An aspartate at the end of a helix marked the binding site on YacB, a protein from Pseudomonadota. Glutamates and small or aliphatic side chains lined the same helix, and the target's N-terminal strand ran nearby.

Target sequence: MIELFWTPEAIQDRDDIYDYIEADNPVAALDLDELFEEKAALLVDHPSLGRVGRVAGTCELVAHRSYLLIYDVAGDLVRVLNVVHTSRQWPPVRE

Starting nanobody: EVQLVESGGGVVQPGGSLRLSCAASGFTLSSYLMYWYRQAAGIERELIASILRSGSTYYADSVKGRFTISRDNSENTMYLQMNSLRAEDTGLYYCVKVDIERLSPSLLTVVYHWGQGTLVTVSS

This is the structural model for those sequences.
Amino acid sequence: MIELFWTPEAIQDRDDIYDYIEADNPVAALDLDELFEEKAALLVDHPSLGRVGRVAGTCELVAHRSYLLIYDVAGDLVRVLNVVHTSRQWPPVRE
Amino acid sequence: EVQLVESGGGVVQPGGSLRLSCAASGFTLSSYLMYWYRQAAGIERELIASILRSGSTYYADSVKGRFTISRDNSENTMYLQMNSLRAEDTGLYYCVKVDIERLSPSLLTVVYHWGQGTLVTVSS
């Protein structure tokens, strides 16, 4: 059985994106969040759909013109690690 | 009861075209992720086309540019237009409804509902 897992970081990313967009357009916020979930489900059947990610061991799927899903595949598990805006630095800079 | 009935398969010459139909009942087709799969004898099933709830589409490299997935929501029917058919396209073609089940806020599984299949034979 193939399973899809959203890490706590990815869930927080979805919540942050939703809250940001909902302030101006609640319908668009909901539509986008549903799109993320549907695209992630597609990865269960097409784990190679994304491109090789900037972080070793990860892949990136363009889920929307402005958003990427960062994910990896371990056997029968697809893990969405983050949802990031295409204009943000990825991976994040740390001191 | 969820039912998926494929039709439109047949025998066609290389370079020819066919249009497959998937009539859905027991659910609203446009509310679900839907797939076309095919299976040639002795080969694993191949996912060849997908249509998302939004209407966005995906195609396997093997059929990209030759096949088009679409749907008619008023008829609750999904289609696969197959052009420039080749011998390697011969196989049983299945319509698939995809259910996303949430086991927890962070964990999802996918459940498939398969049609019976319609046979496409491309012979010279």

All structures and changes in binding came from computation, not from measurement. Residues were numbered sequentially along each chain rather than by an antibody scheme.

The aspartate, target Asp45, initially formed hydrogen bonds with binder Tyr35 and Tyr112. The binder's CDR2 loop lay over target Glu38 and Lys39, while CDR3 reached from the helix to the strand. Each mutant was made from the running best and compared with it.

## Ser106Gln

Ser106, in CDR3, rested against target Phe5 and shared a main-chain hydrogen bond with Trp6. The prediction suggested that Ser106Gln may render the binder more potent, and it became the running best. Glutamine kept those contacts, packed against target Trp6 and Pro8, and added a hydrogen bond to the Trp6 backbone, probably thanks to its longer reach.

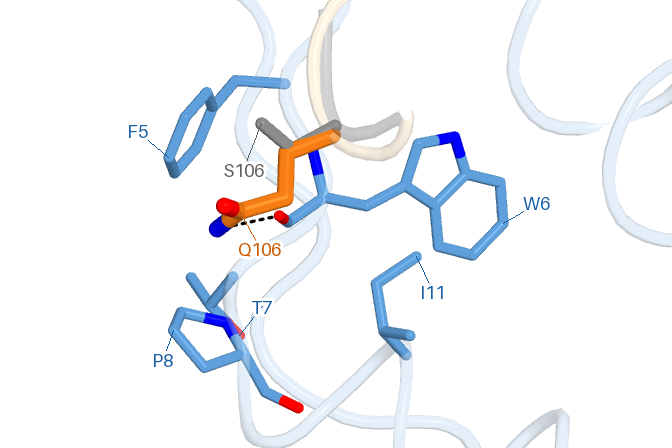
Ser106Gln (old side chain gray, new one orange) beside target Phe5, Trp6 and Pro8 (blue). These views use one predicted model apiece and draw its polar contacts as dashes; the text follows the consensus of the predictions, so the two can differ.

## Tyr58Phe

Tyr58, in CDR2, hydrogen-bonded to target Lys39 and contacted Leu42 and Leu49. The predicted outcome of Tyr58Phe was essentially no change, so tyrosine stayed. Phenylalanine lay against target His46 and Leu49, packing that may have offset the lost hydrogen bond.

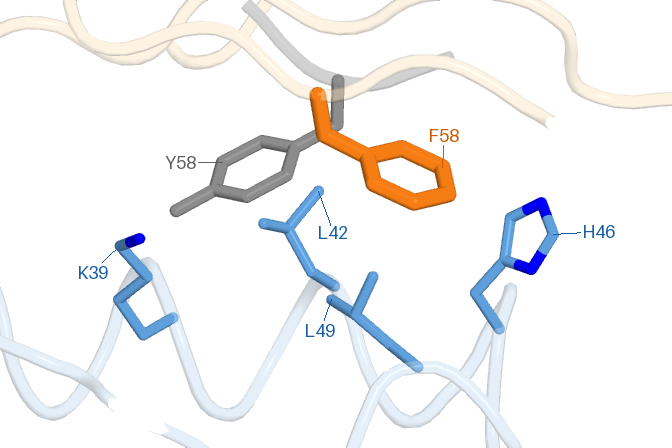
Tyr58Phe with target Lys39, Leu42, His46 and Leu49.

## Arg102Tyr

Arg102, in CDR3, formed a salt bridge with target Glu37, close to the like-charged target Arg14. Against the running best, the Arg102Tyr mutant was predicted to bind far more weakly. It could not be placed reliably on the target, possibly because a bulky, neutral ring had replaced the partner of Glu37.

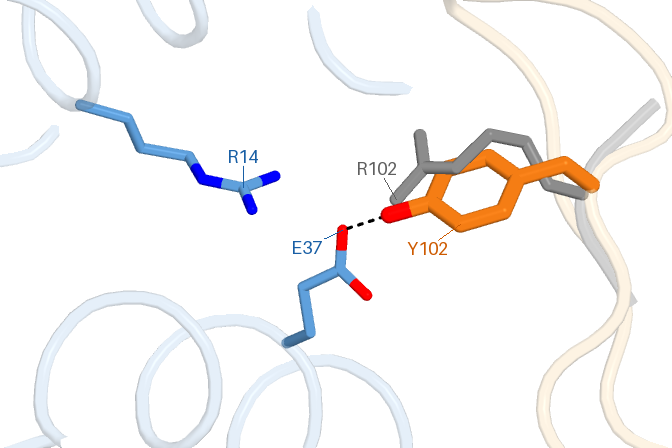
Arg102Tyr with target Arg14 and Glu37.

## Tyr112Asp

Tyr112, in CDR3, leaned on target Asp45 and hydrogen-bonded to it. On this prediction, Tyr112Asp would make binding much weaker. No dependable complex emerged, and repulsion between the new carboxylate and target Asp45 was a likely cause.

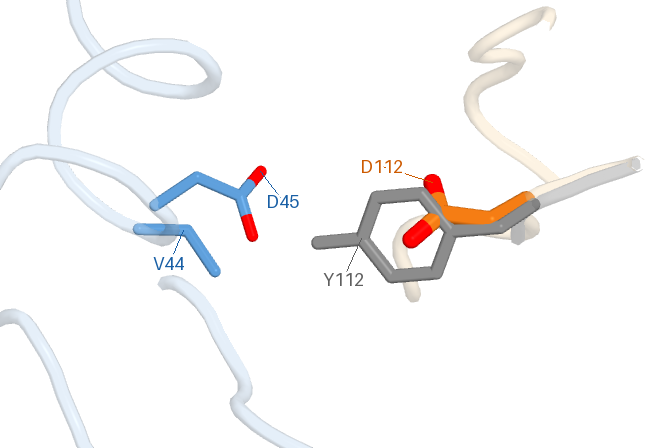
Tyr112Asp, laid onto the earlier design's pose, with target Val44 and Asp45.

## Arg102Asn

Arg102Asn replaced the binder arginine that paired with target Glu37. Modelling indicated that it may leave the binder less potent than the running best. Asparagine only grazed Glu37. Together with the tyrosine result, this suggested that the salt bridge outweighed any repulsion from target Arg14.

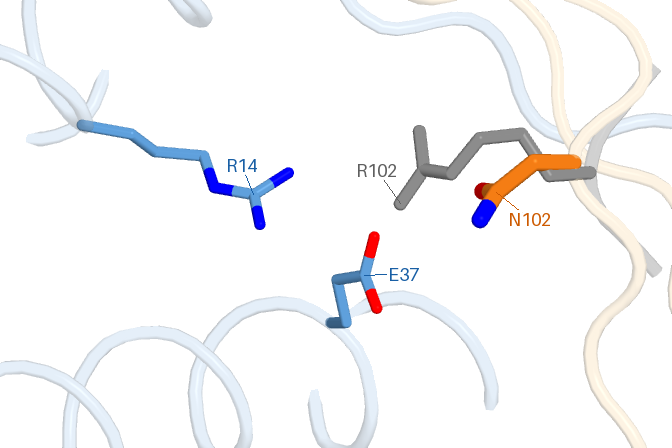
Arg102Asn with target Arg14 and Glu37.

## Ile100Tyr

Ile100, in CDR3, sat against target Ala41. The computed effect of Ile100Tyr on binding was negligible, and isoleucine was retained. Tyrosine also covered Ala41, while binder Tyr58 lost its packing against target Lys39. The larger ring apparently offered no net gain.

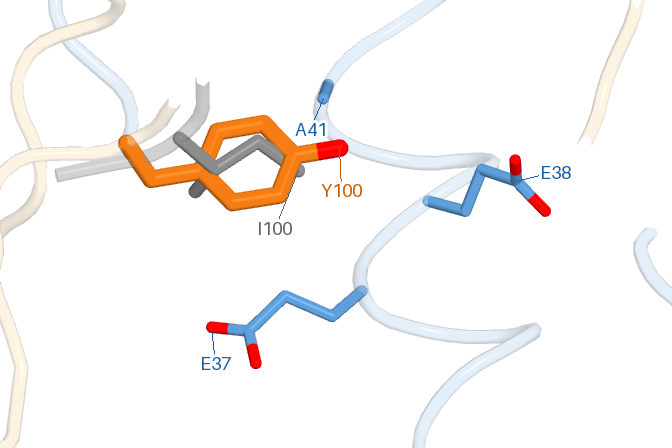
Ile100Tyr with target Glu37, Glu38 and Ala41.

## Leu33Phe

Leu33, in CDR1, lightly brushed target Glu38, Ala41 and Leu42. The Leu33Phe mutant was expected to bind more weakly than the running best. Phenylalanine settled against Glu38 and Ala41, but packing was lost between binder Tyr35 and target Leu42, and between binder Tyr58 and target Lys39. The ring seemed to gain contact at its neighbours' expense.

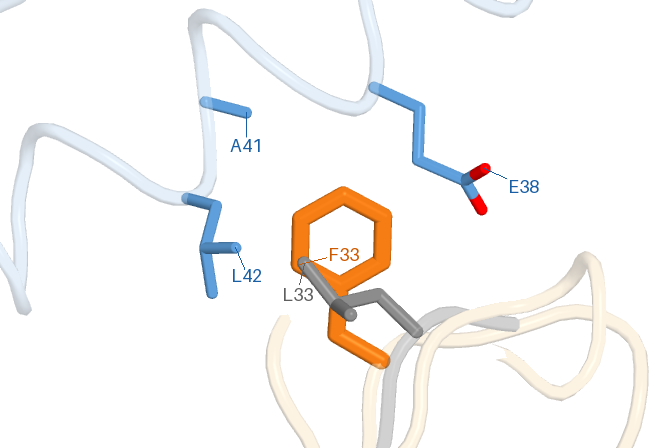
Leu33Phe with target Glu38, Ala41 and Leu42.

## Arg53Ile

Arg53, in CDR2, held target Glu38 through a salt bridge, packing and a main-chain hydrogen bond, and also bonded to the backbone of target Glu34. As modelled, Arg53Ile would weaken binding greatly. The mutant had no well-defined placement, plausibly because a short, nonpolar side chain could supply neither arginine's charge nor its hydrogen bonds.

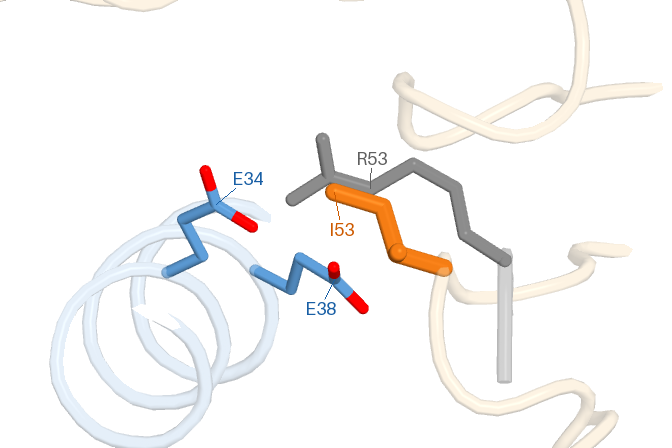
Arg53Ile with target Glu34 and Glu38.

## Leu33Tyr

Leu33Tyr replaced the binder leucine that skimmed target Glu38, Ala41 and Leu42. By prediction, it may render the binder far less potent than the running best. No credible binding mode was found. As with phenylalanine, the ring was probably too large, and its hydroxyl may have added crowding or been costly to bury.

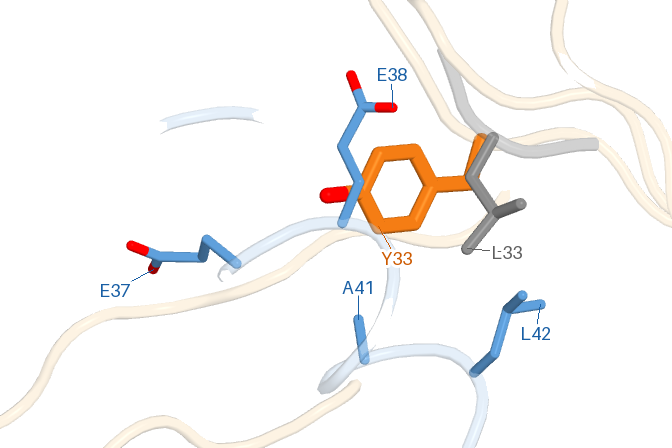
Leu33Tyr with target Glu37, Glu38, Ala41 and Leu42.

## Thr109Val

Thr109, in CDR3, made only glancing contact with target Met1, Ile2 and Glu3. The predicted outcome of Thr109Val was no real change, and the running best stood. Valine made no lasting contact with the target, suggesting that the threonine hydroxyl had contributed little.

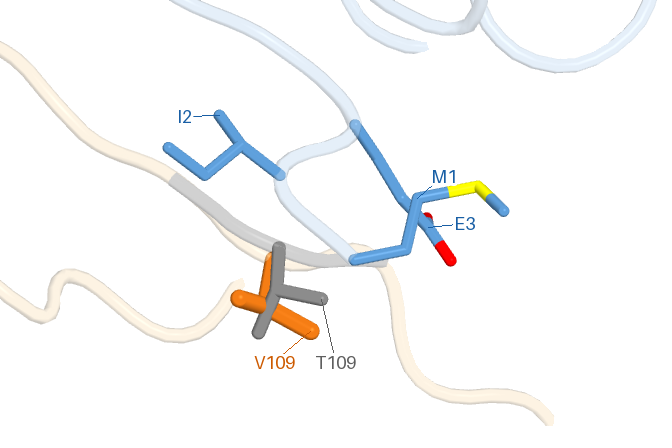
Thr109Val with target Met1, Ile2 and Glu3.

## Thr109Ser

Thr109Ser removed a methyl group from the same binder residue at the fringe of the target's N-terminus. The mutant and the running best were computed to bind about equally, so threonine stayed. Serine rested against target Met1, apparently to little benefit.

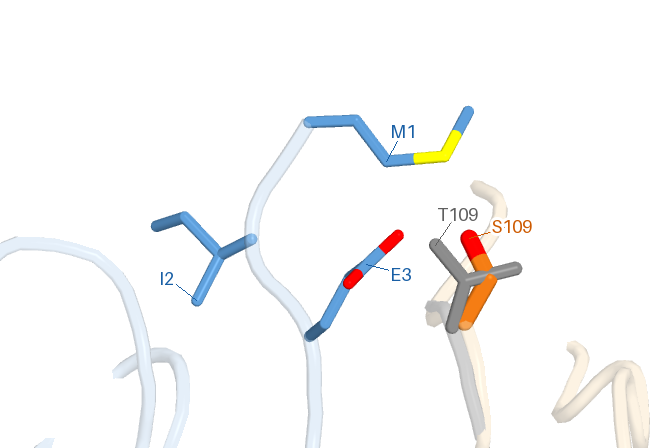
Thr109Ser with target Met1, Ile2 and Glu3.

## Leu52His

Leu52, in CDR2, lay across target Glu38 and Lys39. On this prediction, Leu52His would make binding far weaker. The complex could not be modelled with confidence. Leucine probably fitted the aliphatic stems of those charged residues in a way that a rigid, polar imidazole could not.

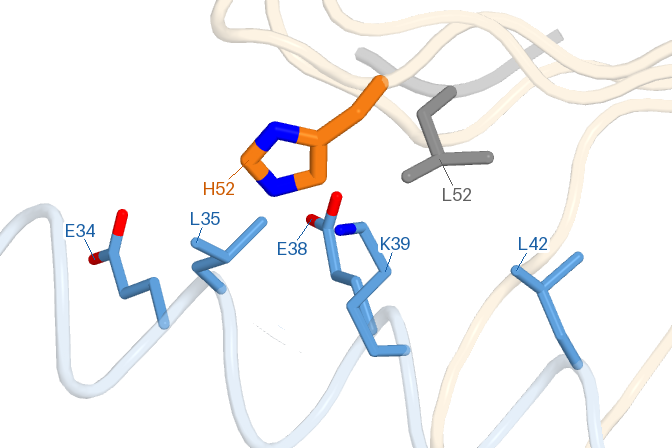
Leu52His with target Leu35, Glu38, Lys39 and Leu42.

## Thr109Lys

Thr109Lys placed a long, cationic side chain where the binder's threonine had grazed target Met1, Ile2 and Glu3. The model suggested that it may make the binder more potent, and it became the running best. Lysine packed against Met1, but so had serine, so the contacts did not explain the gain. Attraction to the acidic surface was possible, although no salt bridge appeared.

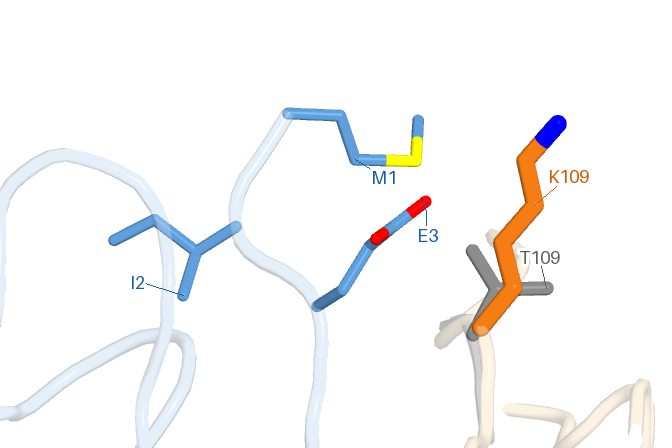
Thr109Lys with target Met1, Ile2 and Glu3.

## Leu103Phe

Leu103, in CDR3, scarcely reached target Glu3. The modelled result of Leu103Phe was no appreciable change in binding, and leucine was kept. Phenylalanine found no stable partner on the target, so its extra surface presumably went unused.

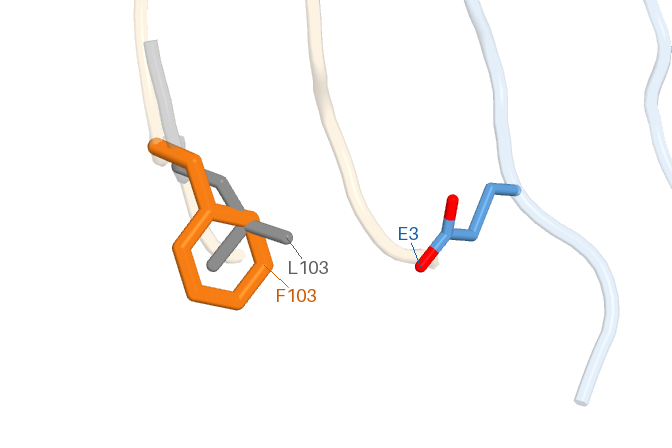
Leu103Phe with target Glu3.

## Tyr112Arg

Tyr112Arg replaced the binder tyrosine that packed against and hydrogen-bonded to target Asp45. The mutant was predicted to bind more tightly than the running best and took its place. Arginine formed salt bridges with target Glu3 and Asp45. Binder Tyr37 replaced Tyr35 as a hydrogen-bond partner of Asp45, and binder Leu108 lost its packing against target Trp6. Charge complementarity was the likely reason, consistent with the opposite result for aspartate.

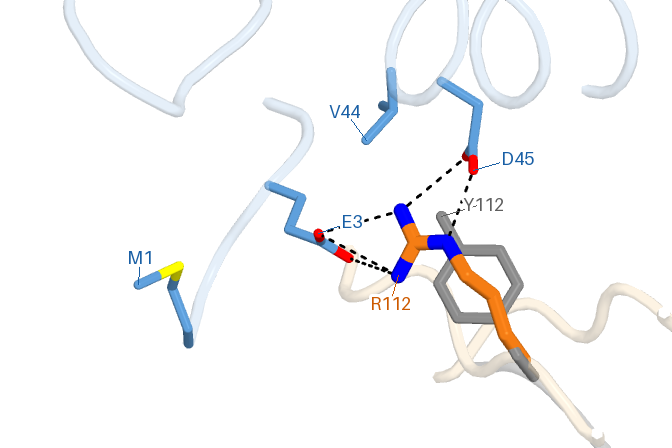
Tyr112Arg with target Met1, Glu3, Val44 and Asp45.

## Val110Asn

Val110, in CDR3, nestled against target Ala41 and Val44, while its backbone hydrogen-bonded to target Glu3. The predicted outcome of Val110Asn was a large loss of binding. Asparagine still touched Val44 and hydrogen-bonded to target Asp45 and the Ala41 backbone. Asp45 switched from binder Tyr37 back to Tyr35, and binder Leu33 lost packing against target Glu38 and Leu42. The new bonds probably failed to repay the cost of burying an amide on a nonpolar patch.

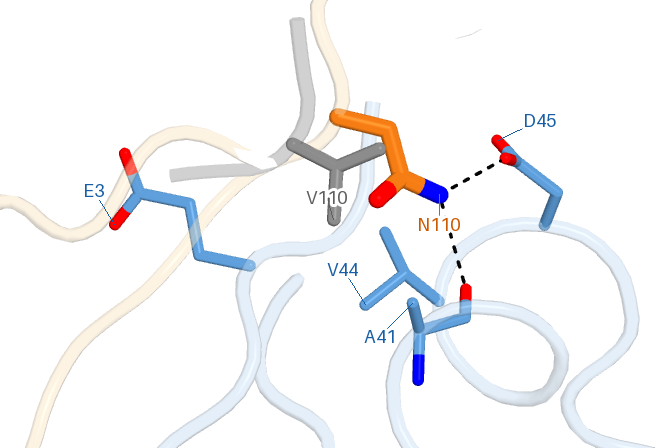
Val110Asn with target Glu3, Ala41, Val44 and Asp45.

## The resulting design

The best design combined Ser106Gln, Thr109Lys and Tyr112Arg, all in CDR3. It was predicted to bind far better than the starting nanobody, and its interface was modelled with confidence.

Final sequence: EVQLVESGGGVVQPGGSLRLSCAASGFTLSSYLMYWYRQAAGIERELIASILRSGSTYYADSVKGRFTISRDNSENTMYLQMNSLRAEDTGLYYCVKVDIERLSPQLLKVVRHWGQGTLVTVSS

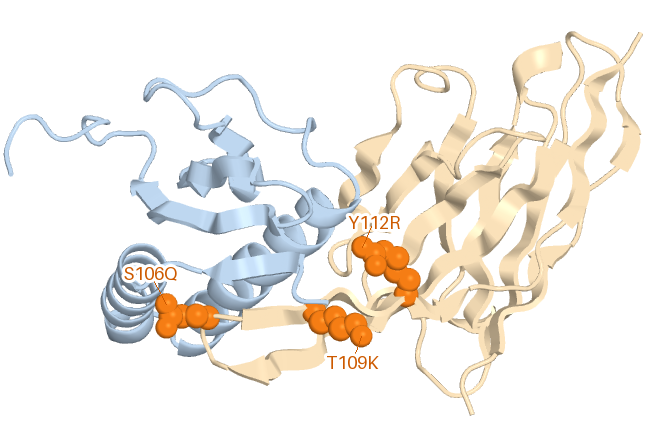
The final complex, with the target pale blue, the binder pale orange and the substituted side chains as orange spheres.

Overall, the predictions favoured a binder that met the acidic surface of YacB with arginines: at position 53 for target Glu34 and Glu38, at 102 for Glu37, and at 112 for Glu3 and Asp45. Along the target's strand, they favoured main-chain pairing through binder positions 106 and 108, with glutamine at 106 reaching target Trp6 and Pro8. Lysine was preferred at binder position 109, for uncertain reasons.

Against the helix, the models preferred modest aliphatic side chains, namely binder Leu33, Leu52 and Val110. The substitutions tried at binder positions 58, 100 and 103 were tolerated without gain. The predictions argued against removing binder Arg53 or Arg102, placing an acid opposite target Asp45, putting an aromatic ring at binder position 33, or introducing polar side chains at 52 and 110, even where new hydrogen bonds could form.